Biochemist: Which surface of the target does the binder cover?

Structural biologist: The target is the chemotaxis protein CheW from an unclassified Spirochaetota bacterium. The binder, a 66-residue helical miniprotein, lies across a surface made mostly of strands, where valines and exposed backbone are bordered by charged side chains. Structures and outcomes here are all computed rather than measured, so any statement about binding is a prediction.

Biochemist: These are the starting sequences.

Target: MLEEYNQDSAQYLSFYLAGKLFAFDVLKTREVLQYTNITPIPCTPPYVVGVLNLRGNVVTVMDLRVKFGLGDVSITDDTAIIIVEVNYEDEITVVGALVDGVKGVMRFEKDQIEPPPKIGMKLSADLINGIGKLDGNFVVMLNVDRVFSEEDLSFAKETLISHGEVFLDSASETVA

Binder: NEVEEEAELRELMRAIQKFPLEVQDELLKALYEMARRAGKKVWALELKIMRIRVRKELRKQRRAQQ

Predicted structure:
């Protein structure tokens, strides 16, 4: 039952990964950016795209299609970055989620959200807050706080602290 | 309430669409910044998404003119 304040939010930012609809709780999102070239960081997992400079802050960007095993890297004119706030162990880490495209903000009533299925999904049910039904389509509502592993968040935190280090000298910042 | 605010946002977005694309881009830039500074998260998200689409259309038009 979604009775807590965060679970009472009816608004989700929906986006595409490999032709399917996913969504993040709007309360966990900061903004959406149009994709632009991002300088990769050496010696990172394949889903780590690199870093960008968001108004003086370094933000690590991770490709969700690749991270979820839904396909290889694919950048198009629709590619976008969703900036999210991830809460882990009472700390907020800001991370960029690279997605195939954004659809927009959608409102879901409580009766339009079902529990995640136990079987039949490629993604772990631990990552999913629920399945929303919209116009005959299903939207996978991801838990922002579980999408990124402990290692992902540790890496992102170190990048924020170590701004200006040798590894970050190759970073490209293209975002306002 | 959130329902009324959503209706106001959609009405604003429809009004913006009546302008030429270059004007839409400038309006959305200003409105996005105002929404962001005011902490109006849903407005900022939707205005930014709209602006991204307007700028894509502008690039498409400029390529077609070359």
């Amino acid at each position: 039952m979604l009775e807590e304040y965060n679970q009472d939010s009816a608004q989700y930012l929906s986006f595409y990964l490999a032709g399917k609809l996913f969504a993040f709780d709007v309360l966990k999102t900061r903004e959406v950016l149009q994709y632009t070239n991002i300088t990769p960081i050496p010696c990172t997992p394949p889903y780590v795209v690199g870093v960008l400079n968001l108004r003086g802050n370094v933000v690590t960007v991770m490709d969700l299609r690749v991270k979820f095993g839904l396909g290889d890297v694919s950048i198009t004119d629709d590619t976008a970055i969703i900036i999210v706030e991830v809460n882990y162990e009472d700390e907020i880490t800001v991370v960029g989620a690279l997605v195939d495209g954004v659809k927009g903000v959608m409102r879901f009533e409580k009766d339009q959200i079902e529990p995640p299925p136990k079987i039949g999904m490629k993604l772990s049910a631990d990552l999913i807050n629920g399945i929303g039904k919209l116009d005959g389509n299903f939207v996978v509502m991801l838990n922002v706080d579980r999408v990124f592993s402990e290692e992902d968040l540790s890496f992102a935190k170190e990048t924020l602290i170590s701004h200006g280090e040798v590894f970050l000298d190759s970073a490209s910042e293209t975002v306002a | 309430n959130e329902v009324e605010e959503e209706a106001e946002l959609r009405e604003l977005m429809r009004a913006i669409q009546k302008f030429p694309l270059e004007v839409q881009d400038e309006l959305l830039k200003a409105l996005y910044e105002m929404a962001r500074r005011a902490g109006k998260k849903v407005w900022a998200l939707e205005l930014k998404i709209m602006r991204i689409r307007v700028r894509k259309e502008l690039r498409k038009q400029r390529r077609a003119q070359q």

How do they meet?

Structural biologist: Mainly through the binder's third helix. Its K41, V42, L45 and I49 rest against a patch formed by the target's V26, T29, V102 and V105, while K41, E46, K48 and R53 hydrogen-bond to target backbone. Further along, K56 and R59 pair with the target's D78 and D77. From the first helix, E2 and E6 reach the target's R107.

Biochemist: The first step changes the binder with E6M and V42F. How does it fare?

Structural biologist: It ranks far worse. In the parent sequence, E6 forms a salt bridge with the target's R107 and a hydrogen bond with its Q11, and V42 sits against its V105. The variant cannot be placed reliably on the target, so there are no new contacts to interpret. Methionine removes a charge and phenylalanine may be too bulky, but either could be responsible. Neither is kept.

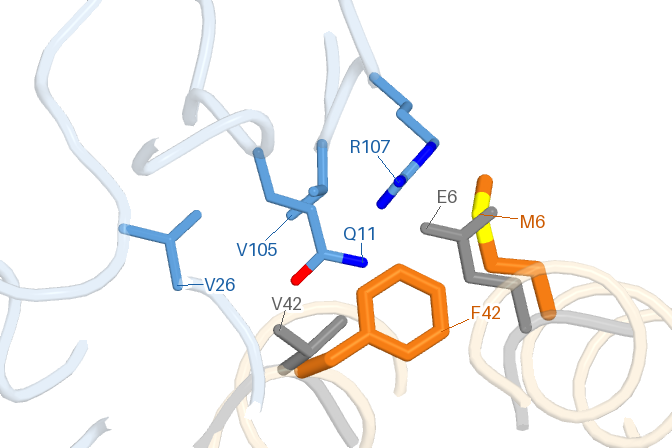
E6M and V42F near target Q11, V26, V105 and R107, with old side chains in gray, new ones in orange and target residues in blue. Only one of the repeated predictions is pictured each time, with dashes for its possible hydrogen bonds; the discussion ignores those that don't recur across predictions.

Biochemist: What about E2S, near the start of the first helix?

Structural biologist: Predicted binding is essentially unchanged. The salt bridge to the target's R107 becomes a hydrogen bond from serine to the same arginine. A charge seems dispensable here, perhaps because E6 supplies one nearby. The parent sequence stays.

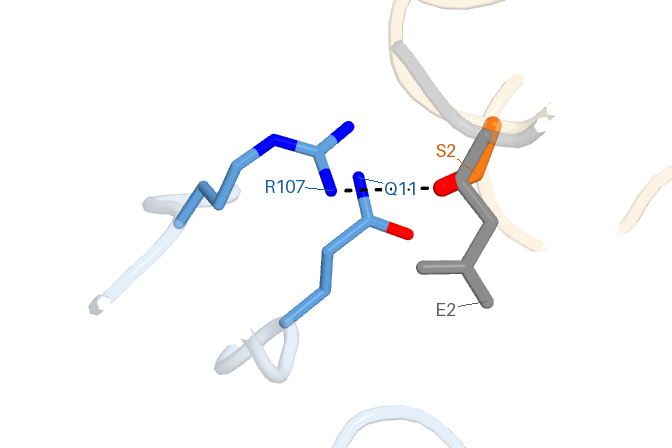
E2S with target Q11 and R107.

Biochemist: And I52M, in the third helix?

Structural biologist: That ranks higher and joins the parent sequence. Isoleucine contacts only the target's Q34, whereas methionine lies along V32, L33 and Q34. Its longer, flexible, nonpolar side chain probably follows the strand more closely than a branched one can. Nearby, the binder's I49 gains contact with target G104, and its R53 loses a hydrogen bond to the backbone of target V102.

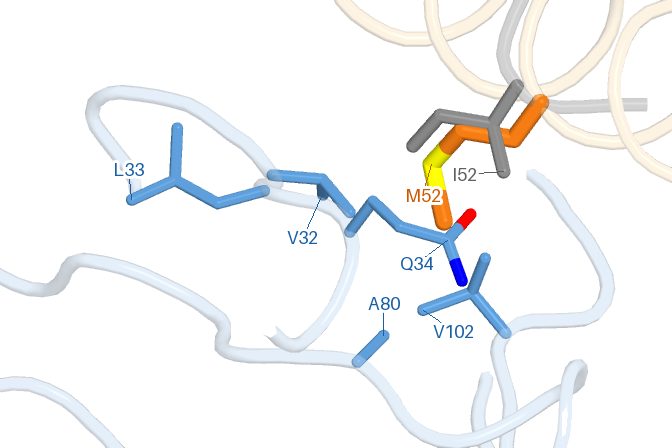
I52M among target V32, L33, Q34, A80 and V102.

Biochemist: How do L31N and A44F do together?

Structural biologist: Predicted binding is improved, and both are carried forward. Position 31, in the binder's second helix, has no lasting contact with the target before or after. On the third helix, F44 reaches the target's E31, which alanine does not, and the binder's K48 gains a salt bridge to that glutamate, although I49 loses G104. The ring may help hold E31 in place, but this step cannot divide the credit between the two changes.

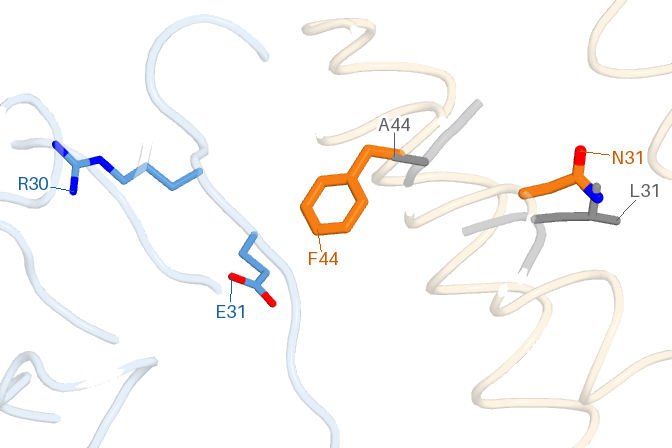
A44F and L31N, with target R30 and E31.

Biochemist: What happens with E6T and K48V?

Structural biologist: The pair is predicted to be harmful and is dropped. Threonine gives up the links from E6 to the target's Q11 and R107. Valine still touches the target's V32, but it cannot reproduce lysine's salt bridge to E31 or its hydrogen bond to the V32 backbone. Either set of lost polar contacts could explain the result.

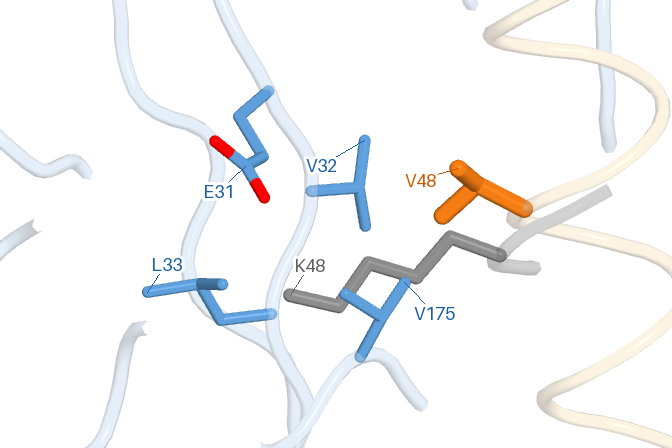
K48V with target E31, V32, L33 and V175.

Biochemist: And K56R, toward the end of the third helix?

Structural biologist: It ranks about the same. Arginine, like lysine, leans on the target's D77 and forms a salt bridge with D78. This acidic loop appears to accept either long, positive side chain, and the parent sequence keeps lysine.

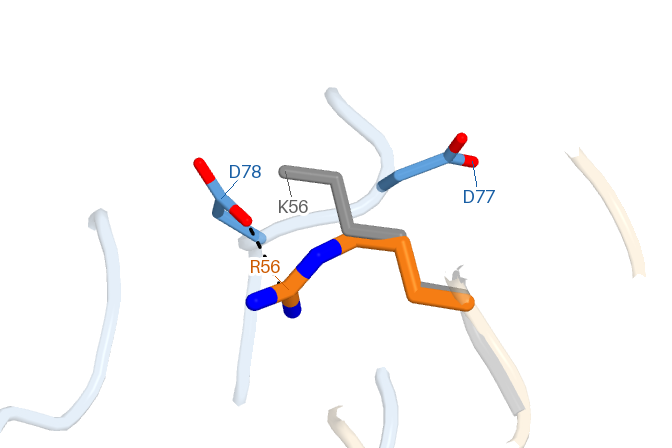
K56R beside target D77 and D78.

Biochemist: What comes of E6D with V42N?

Structural biologist: Predicted binding is greatly reduced. Aspartate keeps the negative charge but is one carbon shorter, and it holds neither Q11 nor R107 on the target. Asparagine leaves the target's V105 and instead touches and hydrogen-bonds to Q11. That new bond apparently does not make up for the lost salt bridge, the lost nonpolar contact, or both. The parent sequence retains E6 and V42.

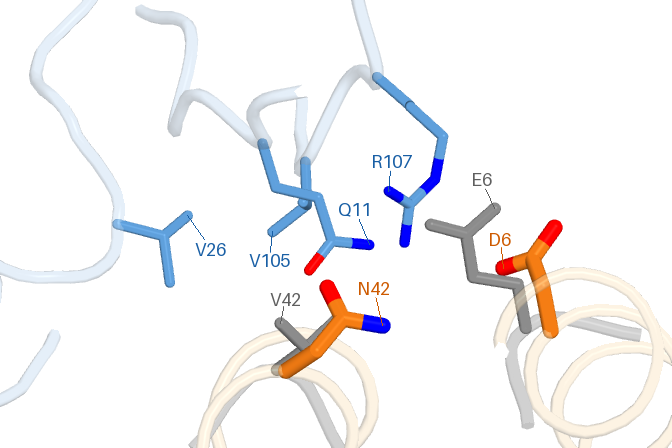
V42N and E6D with target Q11, V26, V105 and R107.

Biochemist: How about L45I, also in the third helix?

Structural biologist: It is predicted to be harmless, with no gain to carry forward. Leucine contacts the target's V26, T29 and E31, while isoleucine contacts L13 and T29. Meanwhile the binder's V42 picks up target V26 as K41 lets go of it. The patch seems able to rearrange around a nonpolar side chain of the same size.

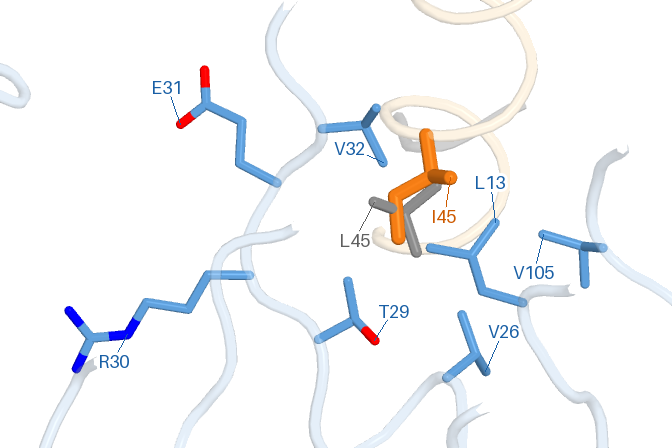
L45I amid target L13, V26, T29, R30, E31, V32 and V105.

Biochemist: What do V3L and A30E do?

Structural biologist: This step ranks better, so both enter the parent sequence. In the first helix, L3 just grazes the target's R107, where valine has no stable contact. Position 30, in the second helix, stays clear of the target either way. The contacts hardly explain the gain. Leucine suits a helix better than valine does, but that is only a possible reason, and neither change appears alone.

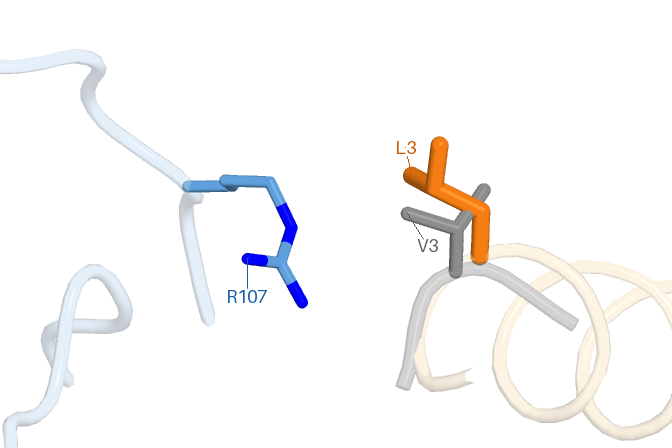
V3L with target R107.

Biochemist: And E2Y with R36K?

Structural biologist: The ranking holds about level. Tyrosine trades the salt bridge with the target's R107 for packing against N6 and R107, and the binder's E6 loses its hydrogen bond to target Q11. In the second helix, lysine leaves a positive charge near the target's R55, just as arginine does, so any repulsion there remains. Neither change is adopted.

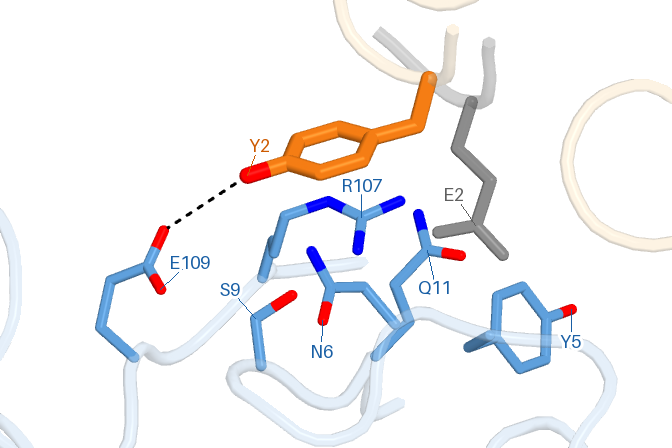
E2Y with target Y5, N6, S9, Q11, R107 and E109.

Biochemist: Where do K48Y and R53E leave the design?

Structural biologist: Ranked far lower, and both are discarded. In the parent sequence, K48 engages the target's E31 and V32, and R53 hydrogen-bonds to the backbone of its K103. No dependable bound arrangement emerges for the variant. Tyrosine cannot form the salt bridge, and glutamate cannot donate a hydrogen bond to a backbone carbonyl. Losing two positive charges near acidic target residues may also matter, though the effects cannot be separated.

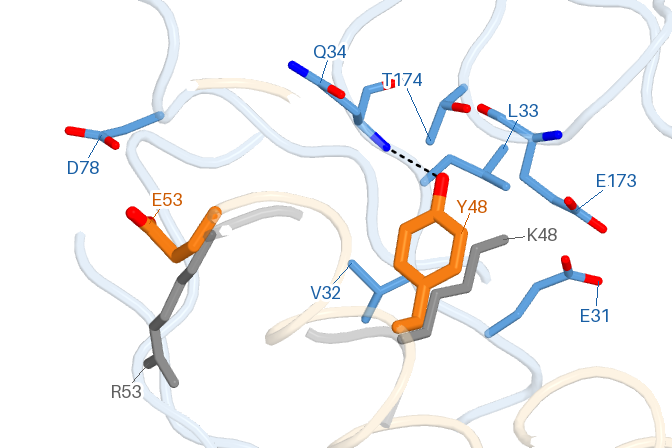
K48Y and R53E with target E31, V32, L33, Q34, D78, E173 and T174.

Biochemist: What about F19E, in a loop of the binder?

Structural biologist: It is predicted to be helpful and becomes part of the parent sequence. Neither side chain makes a persistent contact with the target, so the interface offers no explanation. An effect on the binder's own shape or overall charge is conceivable.

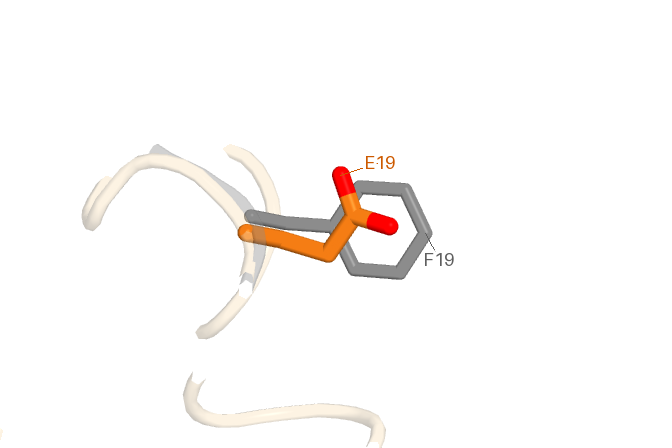
F19E, with no target residue close enough to be drawn.

Biochemist: How does M52E with R59L turn out?

Structural biologist: Predicted binding is sharply reduced, so the parent sequence stands. Glutamate keeps the target's Q34 but loses V32 and L33, putting a charge where methionine offers a nonpolar surface. Leucine, near the end of the third helix, gives up the salt bridge to the target's D77. Both are plausible costs.

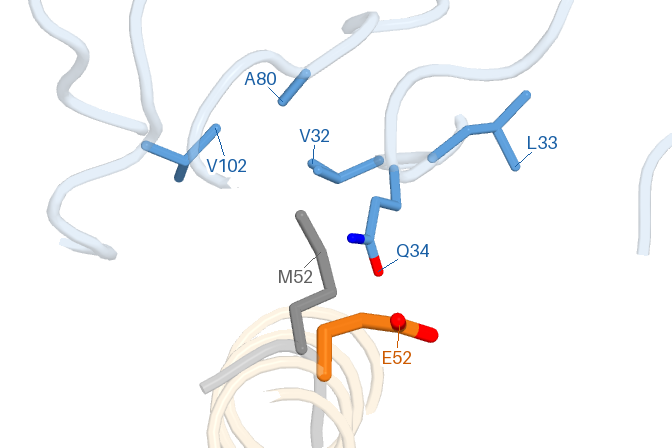
M52E among target V32, L33, Q34, A80 and V102.

Biochemist: And M52N by itself?

Structural biologist: It ranks far worse and is not kept. Asparagine touches only the target's Q34, and the binder's I49 takes over contact with target V32 from K48. Here a change at position 52 is enough alone. Methionine ranks above isoleucine, and this short polar residue ranks far below methionine, which suggests that the site rewards both reach and nonpolar character.

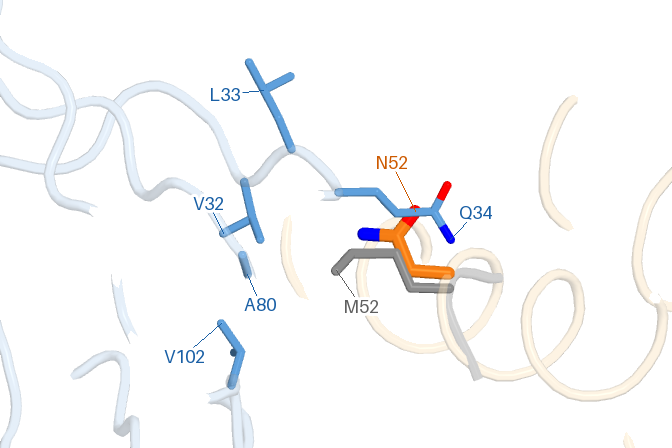
M52N among target V32, L33, Q34, A80 and V102.

Biochemist: What of M34R and R53K?

Structural biologist: Predicted binding is much the same, and the parent sequence is left as it is. Position 34, in the second helix, makes no regular target contact with either residue. Lysine preserves arginine's hydrogen bond to the backbone of the target's K103, so a long, positive donor of either kind seems adequate.

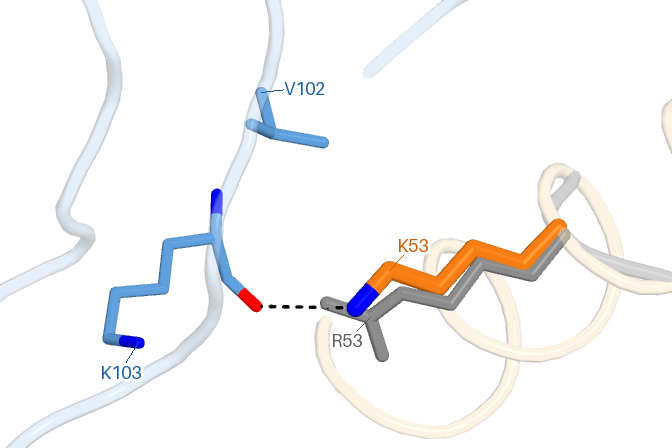
R53K beside target V102 and K103.

Biochemist: Which design is best overall?

Structural biologist: The one carrying V3L, F19E, A30E, L31N, A44F and I52M. It ranks far higher than the starting design, and its interface is predicted with confidence.

Its sequence is: NELEEEAELRELMRAIQKEPLEVQDELLKENYEMARRAGKKVWFLELKIMRMRVRKELRKQRRAQQ

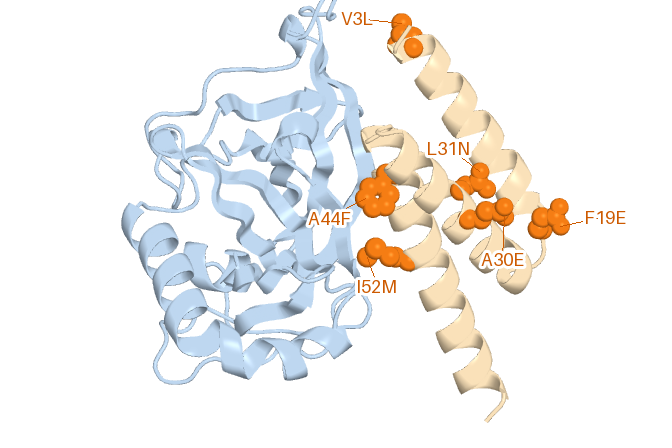
The final complex, with the target in pale blue, the binder in pale orange and side chains that differ from the start as orange spheres.

Biochemist: So what does this target want from a binder?

Structural biologist: The predictions favor a helix with a nonpolar face against the target's strands. That means valine at binder position 42 against V105, leucine or isoleucine at 45, isoleucine at 49 against V102 and, most clearly, methionine at 52 along V32 to Q34. Phenylalanine at 44 covers target E31, though its separate value is unknown.

Around that face, they favor long, charged side chains. The binder's K48 pairs with target E31, and lysine or arginine serves at 53 for the K103 backbone and at 56 for D78. The binder's R59 and R63 meet target D77, and its E6 meets R107. K41 and E46 bond to target backbone, but no step varies them. Position 2 is tolerant, and positions away from the interface can matter too.

The clearest thing to avoid is a short polar residue at 52. Replacing E6, V42 or K48, removing the charge at 59, or putting glutamate at 52 or 53 also looks risky, although each of those warnings comes from paired changes.